Researcher: The target is the sulfurtransferase TusA: MSEYTLDCLGEACPVPLMKTEKELEKLNVGDLLIVSIDHSCAMKNVPEWARAQGHNVEIEEVDDGEWEVVIEKTK

The starting binder is an antibody Fv: VH: QVQLQESGPGLVKPSQTLSLTCSFSGFSLDYFGVSVGWIRQPSGKGLEWLAHIYRKDDKFYNPSLKSRLTISKDTSKNQVSLKITSVTAADTAVYFCARFNILRRTLDSWGQGTLVTVSS VL: DIQMTQSTSSLSASVGDRVTITCRASQSIRRRLNWYQQKPGKAVKLLIYWAKKLQSGVPSRFSGSGSGTDYTLTISSLQQEDFATYFCQQVTVSSWTFGQGTKLEIK

The predicted pose of the binder on its target:
Amino acid sequence: MSEYTLDCLGEACPVPLMKTEKELEKLNVGDLLIVSIDHSCAMKNVPEWARAQGHNVEIEEVDDGEWEVVIEKTK
Amino acid sequence: QVQLQESGPGLVKPSQTLSLTCSFSGFSLDYFGVSVGWIRQPSGKGLEWLAHIYRKDDKFYNPSLKSRLTISKDTSKNQVSLKITSVTAADTAVYFCARFNILRRTLDSWGQGTLVTVSS
Amino acid sequence: DIQMTQSTSSLSASVGDRVTITCRASQSIRRRLNWYQQKPGKAVKLLIYWAKKLQSGVPSRFSGSGSGTDYTLTISSLQQEDFATYFCQQVTVSSWTFGQGTKLEIK
Repeated sequence: MSEYTLDCLGEACPVPLMKTEKELEKLNVGDLLIVSIDHSCAMKNVPEWARAQGHNVEIEEVDDGEWEVVIEKTK
Repeated sequence: QVQLQESGPGLVKPSQTLSLTCSFSGFSLDYFGVSVGWIRQPSGKGLEWLAHIYRKDDKFYNPSLKSRLTISKDTSKNQVSLKITSVTAADTAVYFCARFNILRRTLDSWGQGTLVTVSS
Repeated sequence: DIQMTQSTSSLSASVGDRVTITCRASQSIRRRLNWYQQKPGKAVKLLIYWAKKLQSGVPSRFSGSGSGTDYTLTISSLQQEDFATYFCQQVTVSSWTFGQGTKLEIK
């Protein structure tokens, strides 16, 4: 398992989701993708999409209005 | 109640392989949000990360030491082991194992450490 | 590789004092910073994560602040049990780096 970061700070929907999907396609099963987000729509959409794909997903608030979404690729 | 405990040889001769075992309880490596790692501290000096290992046997090593390090796990025994080859006096240190919380990026539970002395 | 510098290696203080310990990163780490407390022969304790968030069970006299490259740990009213060595750690990349530590001693 490798750990990768994706910086989506300052980016509004749909850009964080588009970048997340593209980055996950490059990764192997078991890899972690950590996505930094500061827009409320992306904070909802990225975790929802990743879970719908069957990945393991958690979200942690780093600061007021800033989140990290941790995605473990499962398939 | 998360607990980790290191065990090691105490004394190792130069050029030999140092073997360490971390035994832990209160959590399992089968959750993707945690890993177990090794950190060392030479006497009077700072902390140096060595390696950590994840549930799917993914391994990460300090690049400056990678050629000498091997980390492994035994999931059924809740154990993580570290080997350091070709030791010198510079490897004399207190060795800690710790749980890494991936979500918060924290070493949130540590063992008490075990001293290993490399001496001829 | 991101270097962490704690410019003060040793600090003397009395019980009841307000103490600040500083940590500087070689580049911006955007609050991806932890603080730890170490006492001889004991397990290291996590105090602060994300630069300012208090770990569960840590007394409220501990606080963290900072952004970019400059971070501080503050103890608002020093207690007898707070004499220890304090380390910062950056967590922005897969390799972890620590400051060299600041030892807090009784005056």

Where do they meet?

Modeller: On an acidic face of the target's strands. Numbering sequentially along each chain, heavy Arg55, Arg104 and Arg105 form salt bridges with target Glu72, Glu60 and Glu68, respectively. Light Arg31 and Lys52 pair with target Asp63, and light Arg32 with target Glu66 and Glu68. Heavy Phe32 and light Trp50 add aromatic packing. All structures and binding outcomes here are computed predictions, with no assay behind them.

Researcher: What happens with heavy phenylalanine 32 to asparagine and light lysine 52 to glutamate?

Modeller: The pair is predicted to weaken binding, so the starting design remains the current lead. Heavy Phe32 lies against target Asn56, Glu58 and Glu72. The variant cannot be placed reliably, but losing that ring and putting a negative charge near target Asp63 could both hurt.

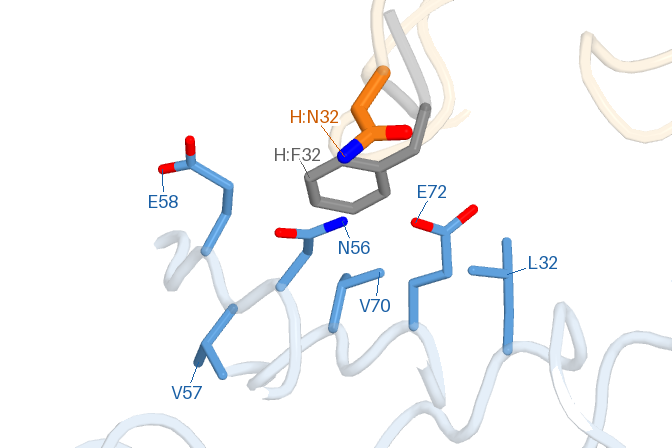
Heavy phenylalanine 32 to asparagine is overlaid on the earlier pose, with the old side chain gray, the new one orange, and target residues including Asn56, Glu58 and Glu72 blue. Throughout, dashed lines are the polar contacts of just the one model drawn; some don't hold up in repeat predictions, and the text doesn't count them.

Researcher: And heavy arginine 55 to leucine with heavy arginine 105 to glutamate?

Modeller: Predicted binding weakens. The new contacts are uncertain, but neither replacement can keep its salt bridge to target Glu72 or Glu68, and the added glutamate may be repelled.

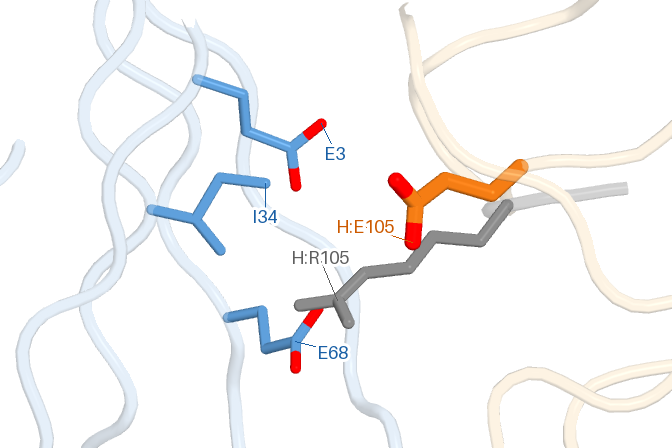
Heavy arginine 105 to glutamate appears with target Glu3, Ile34 and Glu68.

Researcher: What about heavy phenylalanine 60 to tyrosine and light arginine 30 to asparagine?

Modeller: Binding is predicted to stay about the same, so neither is kept. The tyrosine trades packing against target Met1 for a hydrogen bond to its backbone, while light position 30 leaves target Leu9. Extra packing elsewhere may offset the lost bridge between light Arg32 and target Glu66.

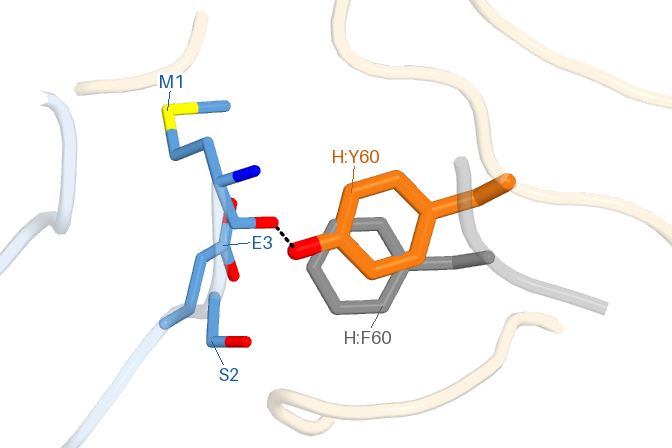
Heavy phenylalanine 60 to tyrosine is shown beside target Met1, Ser2 and Glu3.

Researcher: Heavy phenylalanine 32 to asparagine, now with heavy isoleucine 102 to leucine?

Modeller: This is predicted to weaken binding. The ring disappears again, and the side chain touching target Leu32 changes shape. Poorer packing is plausible, though there is no dependable structure to show it.

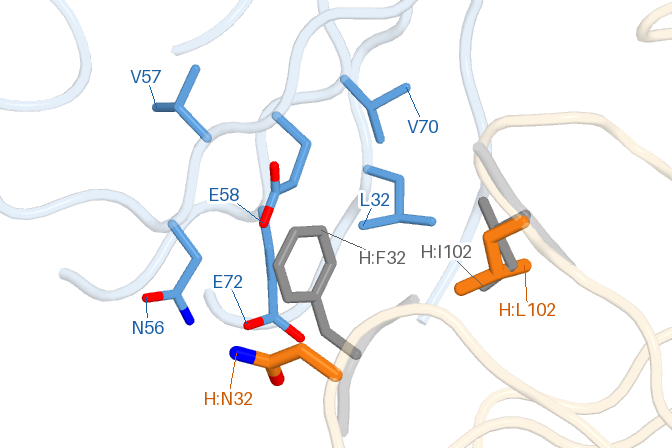
Heavy phenylalanine 32 to asparagine and isoleucine 102 to leucine are overlaid on the earlier pose near target Leu32, Asn56 and Glu58.

Researcher: How do heavy phenylalanine 32 to tyrosine and light tryptophan 50 to serine fare?

Modeller: They are predicted to weaken binding, and the pose is uncertain. Serine probably cannot cover target Val62 as tryptophan does, and the tyrosine hydroxyl may fit poorly near target Glu58 and Glu72.

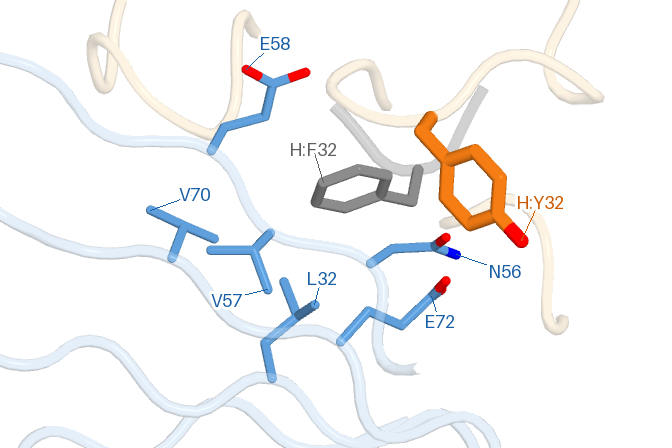
Heavy phenylalanine 32 to tyrosine is laid onto the earlier pose beside target Asn56, Glu58 and Glu72.

Researcher: Heavy tyrosine 31 to lysine and heavy tyrosine 54 to methionine?

Modeller: Predicted binding hardly moves, and neither is retained. Heavy position 31 loses only a glancing contact with target Glu58. Heavy position 54 gives up target Met1 and a hydrogen bond to target Glu3, but methionine reaches target Leu32, perhaps an even exchange.

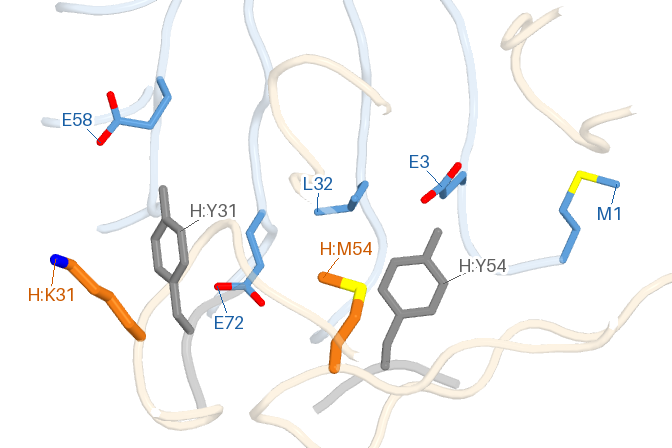
Heavy tyrosine 54 to methionine and tyrosine 31 to lysine appear with target Met1, Glu3, Leu32 and Glu58.

Researcher: What of heavy arginine 105 to glutamine with light arginine 30 to asparagine?

Modeller: Weaker binding is predicted, with no trustworthy pose. The light mutation is tolerated in an earlier trial, so suspicion falls on removing the charge that pairs with target Glu68.

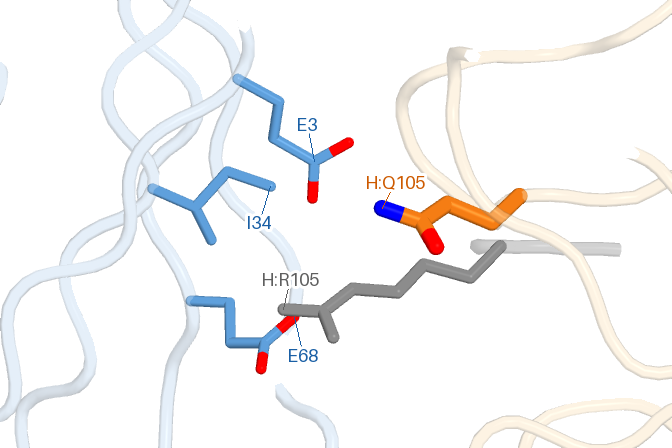
Heavy arginine 105 to glutamine is drawn with target Glu3, Ile34 and Glu68.

Researcher: And heavy tyrosine 54 to valine with heavy lysine 56 to histidine?

Modeller: The pair is predicted to strengthen binding and becomes the current lead. Valine loses the contacts with target Met1 and Glu3. However, where lysine has no stable partner, histidine rests against target Gly30 and Glu72 and hydrogen-bonds to the latter. Its compact polar ring may suit that edge, though neither mutation is isolated.

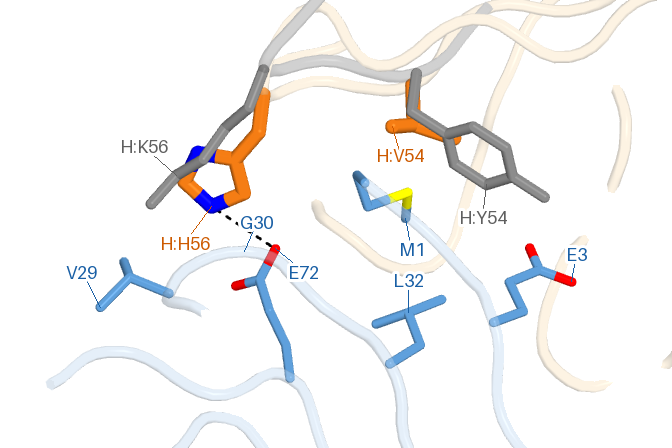
Heavy lysine 56 to histidine and tyrosine 54 to valine appear with target Met1, Glu3, Gly30 and Glu72.

Researcher: From there, heavy histidine 56 to tyrosine and heavy arginine 105 to aspartate?

Modeller: These are predicted to weaken binding greatly. The geometry is unresolved, but aspartate would replace a salt bridge to target Glu68 with like charges, and the larger tyrosine may disrupt histidine's fit at target Glu72.

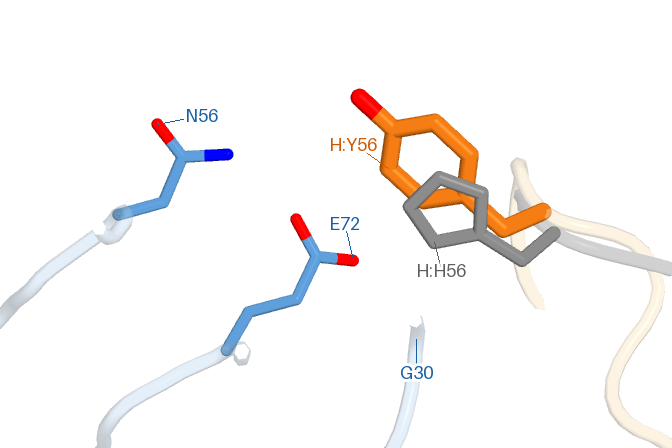
Heavy histidine 56 to tyrosine is overlaid on the earlier pose near target Gly30, Asn56 and Glu72.

Researcher: Light arginine 30 to isoleucine and light tryptophan 50 to isoleucine?

Modeller: Little change in binding is predicted, so the current lead stays. Light position 30 sheds only marginal contacts. Light Ile50 loses target Glu60 but still meets target Val62, suggesting that a sizeable hydrophobic side chain suffices there.

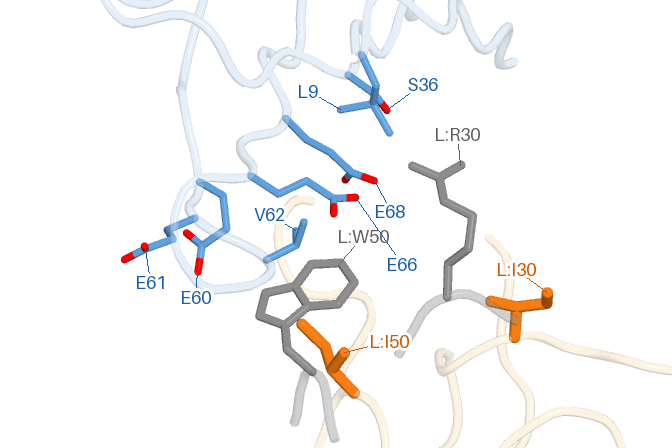
Light tryptophan 50 to isoleucine and arginine 30 to isoleucine are shown with target Leu9, Glu60 and Val62.

Researcher: What about heavy phenylalanine 60 to valine and light valine 93 to isoleucine?

Modeller: Modelled binding is similar, and neither carries forward. Heavy Val60 only grazes target Glu3, which the ring contacts more fully. Light Ile93 keeps target Thr5 and exchanges target Glu3 for Ile34. A new hydrogen bond from heavy His52 to target Glu3 may compensate.

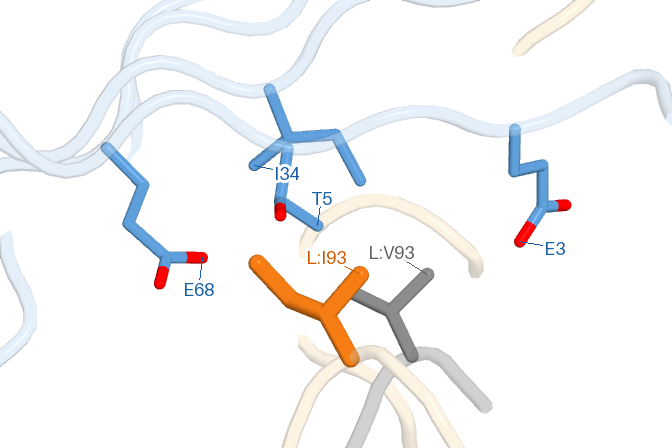
Light valine 93 to isoleucine appears beside target Glu3, Thr5 and Ile34.

Researcher: Light arginine 30 to glutamine with light arginine 32 to leucine?

Modeller: A large weakening is predicted, without a reliable pose. Light Arg30 is peripheral, whereas light Arg32 touches target Val62 and bridges target Glu66 and Glu68. Losing those charge pairs is the likelier cause.

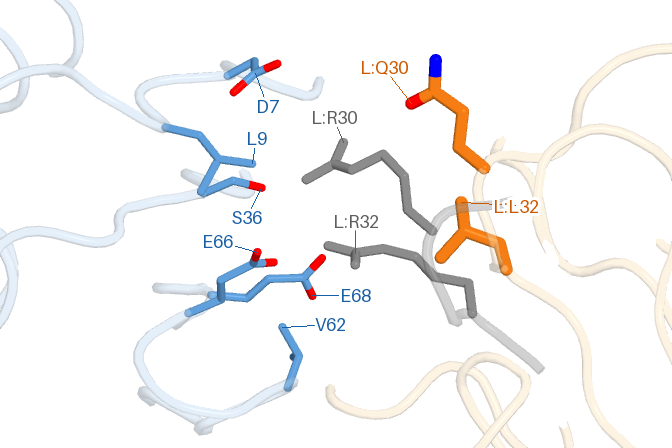
Light arginine 32 to leucine and arginine 30 to glutamine are drawn with target Leu9, Val62, Glu66 and Glu68.

Researcher: How about heavy valine 34 to threonine and heavy arginine 104 to lysine?

Modeller: Together they are predicted to strengthen binding, and both join the current lead. Heavy position 34 has no lasting target contact before or after, and lysine preserves the bridge to target Glu60 with less packing. These contacts do not explain the gain.

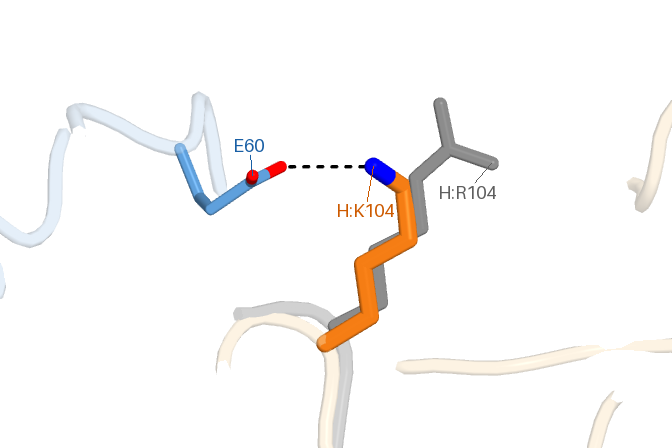
Heavy arginine 104 to lysine is shown with target Glu60.

Researcher: Heavy tyrosine 31 to arginine and light arginine 31 to glycine?

Modeller: Predicted binding weakens sharply. In the current lead, heavy Tyr31 hydrogen-bonds to target Glu58 and light Arg31 pairs with target Asp63. Neither replacement holds a contact, so a positive charge apparently needs the right placement to help.

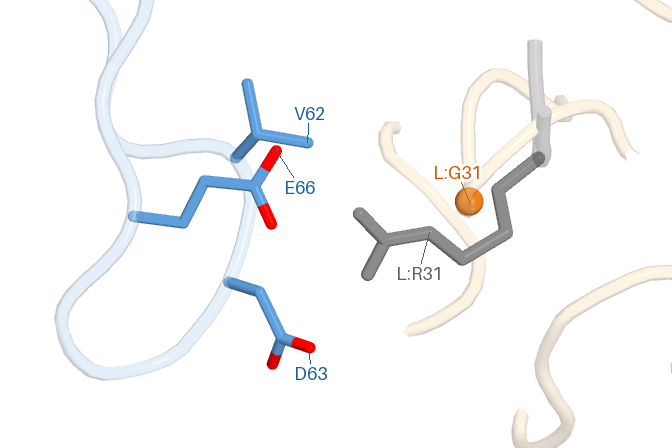
Light arginine 31 to glycine appears with target Val62, Asp63 and Glu66.

Researcher: And heavy valine 54 to tyrosine with light valine 91 to isoleucine?

Modeller: Binding is predicted to be essentially unchanged, so neither is adopted. Both valine and tyrosine at heavy position 54 now touch target Met1, while light position 91 stays out of contact. Light Arg30 gains a bridge to target Glu66, possibly balancing heavy His56's lost hydrogen bond.

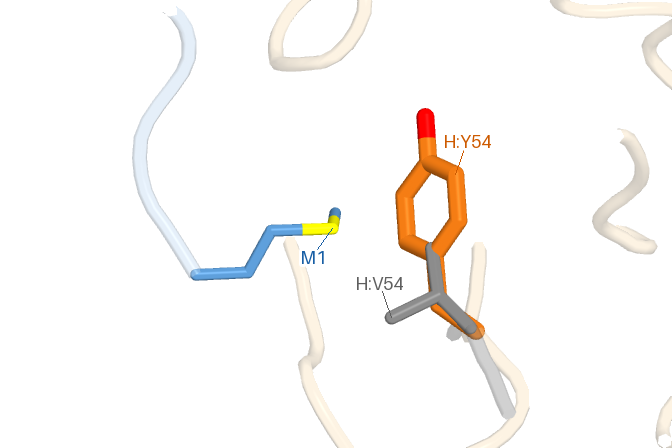
Heavy valine 54 to tyrosine is drawn beside target Met1.

Researcher: Heavy valine 54 to tyrosine with light arginine 30 to serine?

Modeller: Predicted binding is again level, and the current lead stands. Tyrosine keeps target Met1, and neither residue at light position 30 engages the target. Light Lys53 takes over target Glu60 from heavy Lys104, so that acid still has a partner.

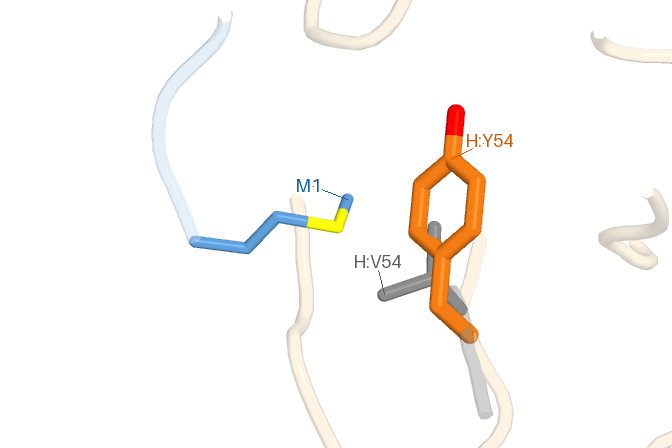
Target Met1 is shown with heavy valine 54 to tyrosine.

Researcher: Heavy valine 54 to tyrosine with heavy threonine 106 to serine?

Modeller: This combination is predicted to strengthen binding and becomes the current lead. The target Met1 contact persists, and neither residue at heavy position 106 has a stable target partner. Heavy Ile102 replaces heavy Leu103 against target Val70, and light Lys53 again takes target Glu60. Given the neutral trials with this tyrosine, serine may help by adjusting its loop, but it is never tested alone.

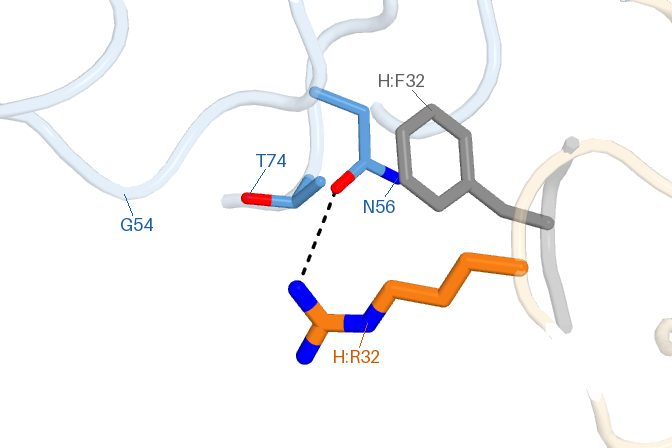
Heavy valine 54 to tyrosine appears next to target Met1.

Researcher: Just before that trial, what does the preceding lead do with heavy phenylalanine 32 to arginine and light valine 93 to methionine?

Modeller: That pair is predicted to weaken binding greatly and is not kept. The pose shifts, and arginine retains only target Asn56 from the ring's broad footprint. Methionine meets target Met1, losing valine's packing and backbone hydrogen bond to target Glu3. Heavy Arg55 and His56 also lose their bonds to target Glu72, suggesting that the original pair helps seat the antibody.

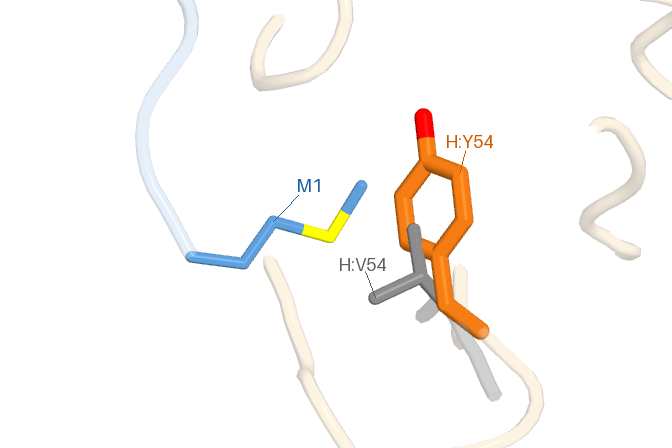
Heavy phenylalanine 32 to arginine is shown with the old binder laid onto the new pose, near target Gly54, Asn56 and Thr74.

Researcher: Which design comes out best overall?

Modeller: It is this one: VH: QVQLQESGPGLVKPSQTLSLTCSFSGFSLDYFGTSVGWIRQPSGKGLEWLAHIYRHDDKFYNPSLKSRLTISKDTSKNQVSLKITSVTAADTAVYFCARFNILKRSLDSWGQGTLVTVSS VL: DIQMTQSTSSLSASVGDRVTITCRASQSIRRRLNWYQQKPGKAVKLLIYWAKKLQSGVPSRFSGSGSGTDYTLTISSLQQEDFATYFCQQVTVSSWTFGQGTKLEIK

It carries heavy valine 34 to threonine, lysine 56 to histidine, arginine 104 to lysine and threonine 106 to serine, with heavy Tyr54 restored. Its predicted binding is far stronger than the starting design's, with moderate confidence in the interface.

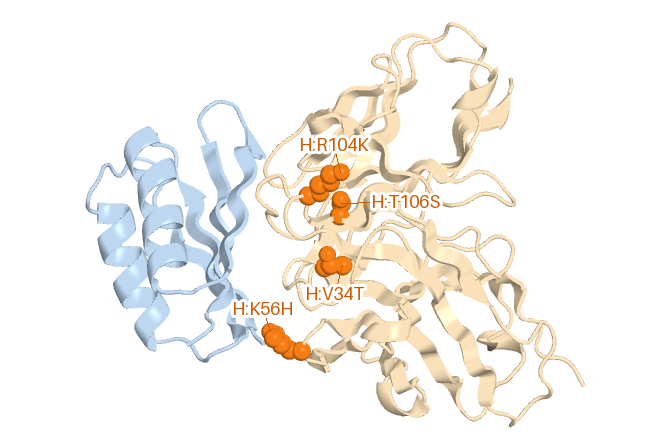
The whole final complex shows the target in pale blue, the binder in pale orange and side chains that differ from the start as orange spheres.

Researcher: What does this target want from a binder?

Modeller: The predictions favor positive side chains placed against its acids: heavy Arg55 at target Glu72, heavy Arg105 and light Arg32 at target Glu68, light Arg31 and Lys52 at target Asp63, and a basic partner for target Glu60. They also favor phenylalanine at heavy position 32 and hydrophobic bulk at light position 50, over target Val62. Light position 30 and heavy positions 54 and 60 look more tolerant, and conservative mutations with little direct contact may help. The mutations come in pairs, so individual roles are inferred, but the predictions argue against neutralizing or reversing the bridging charges, replacing heavy Phe32, or making light position 50 small and polar.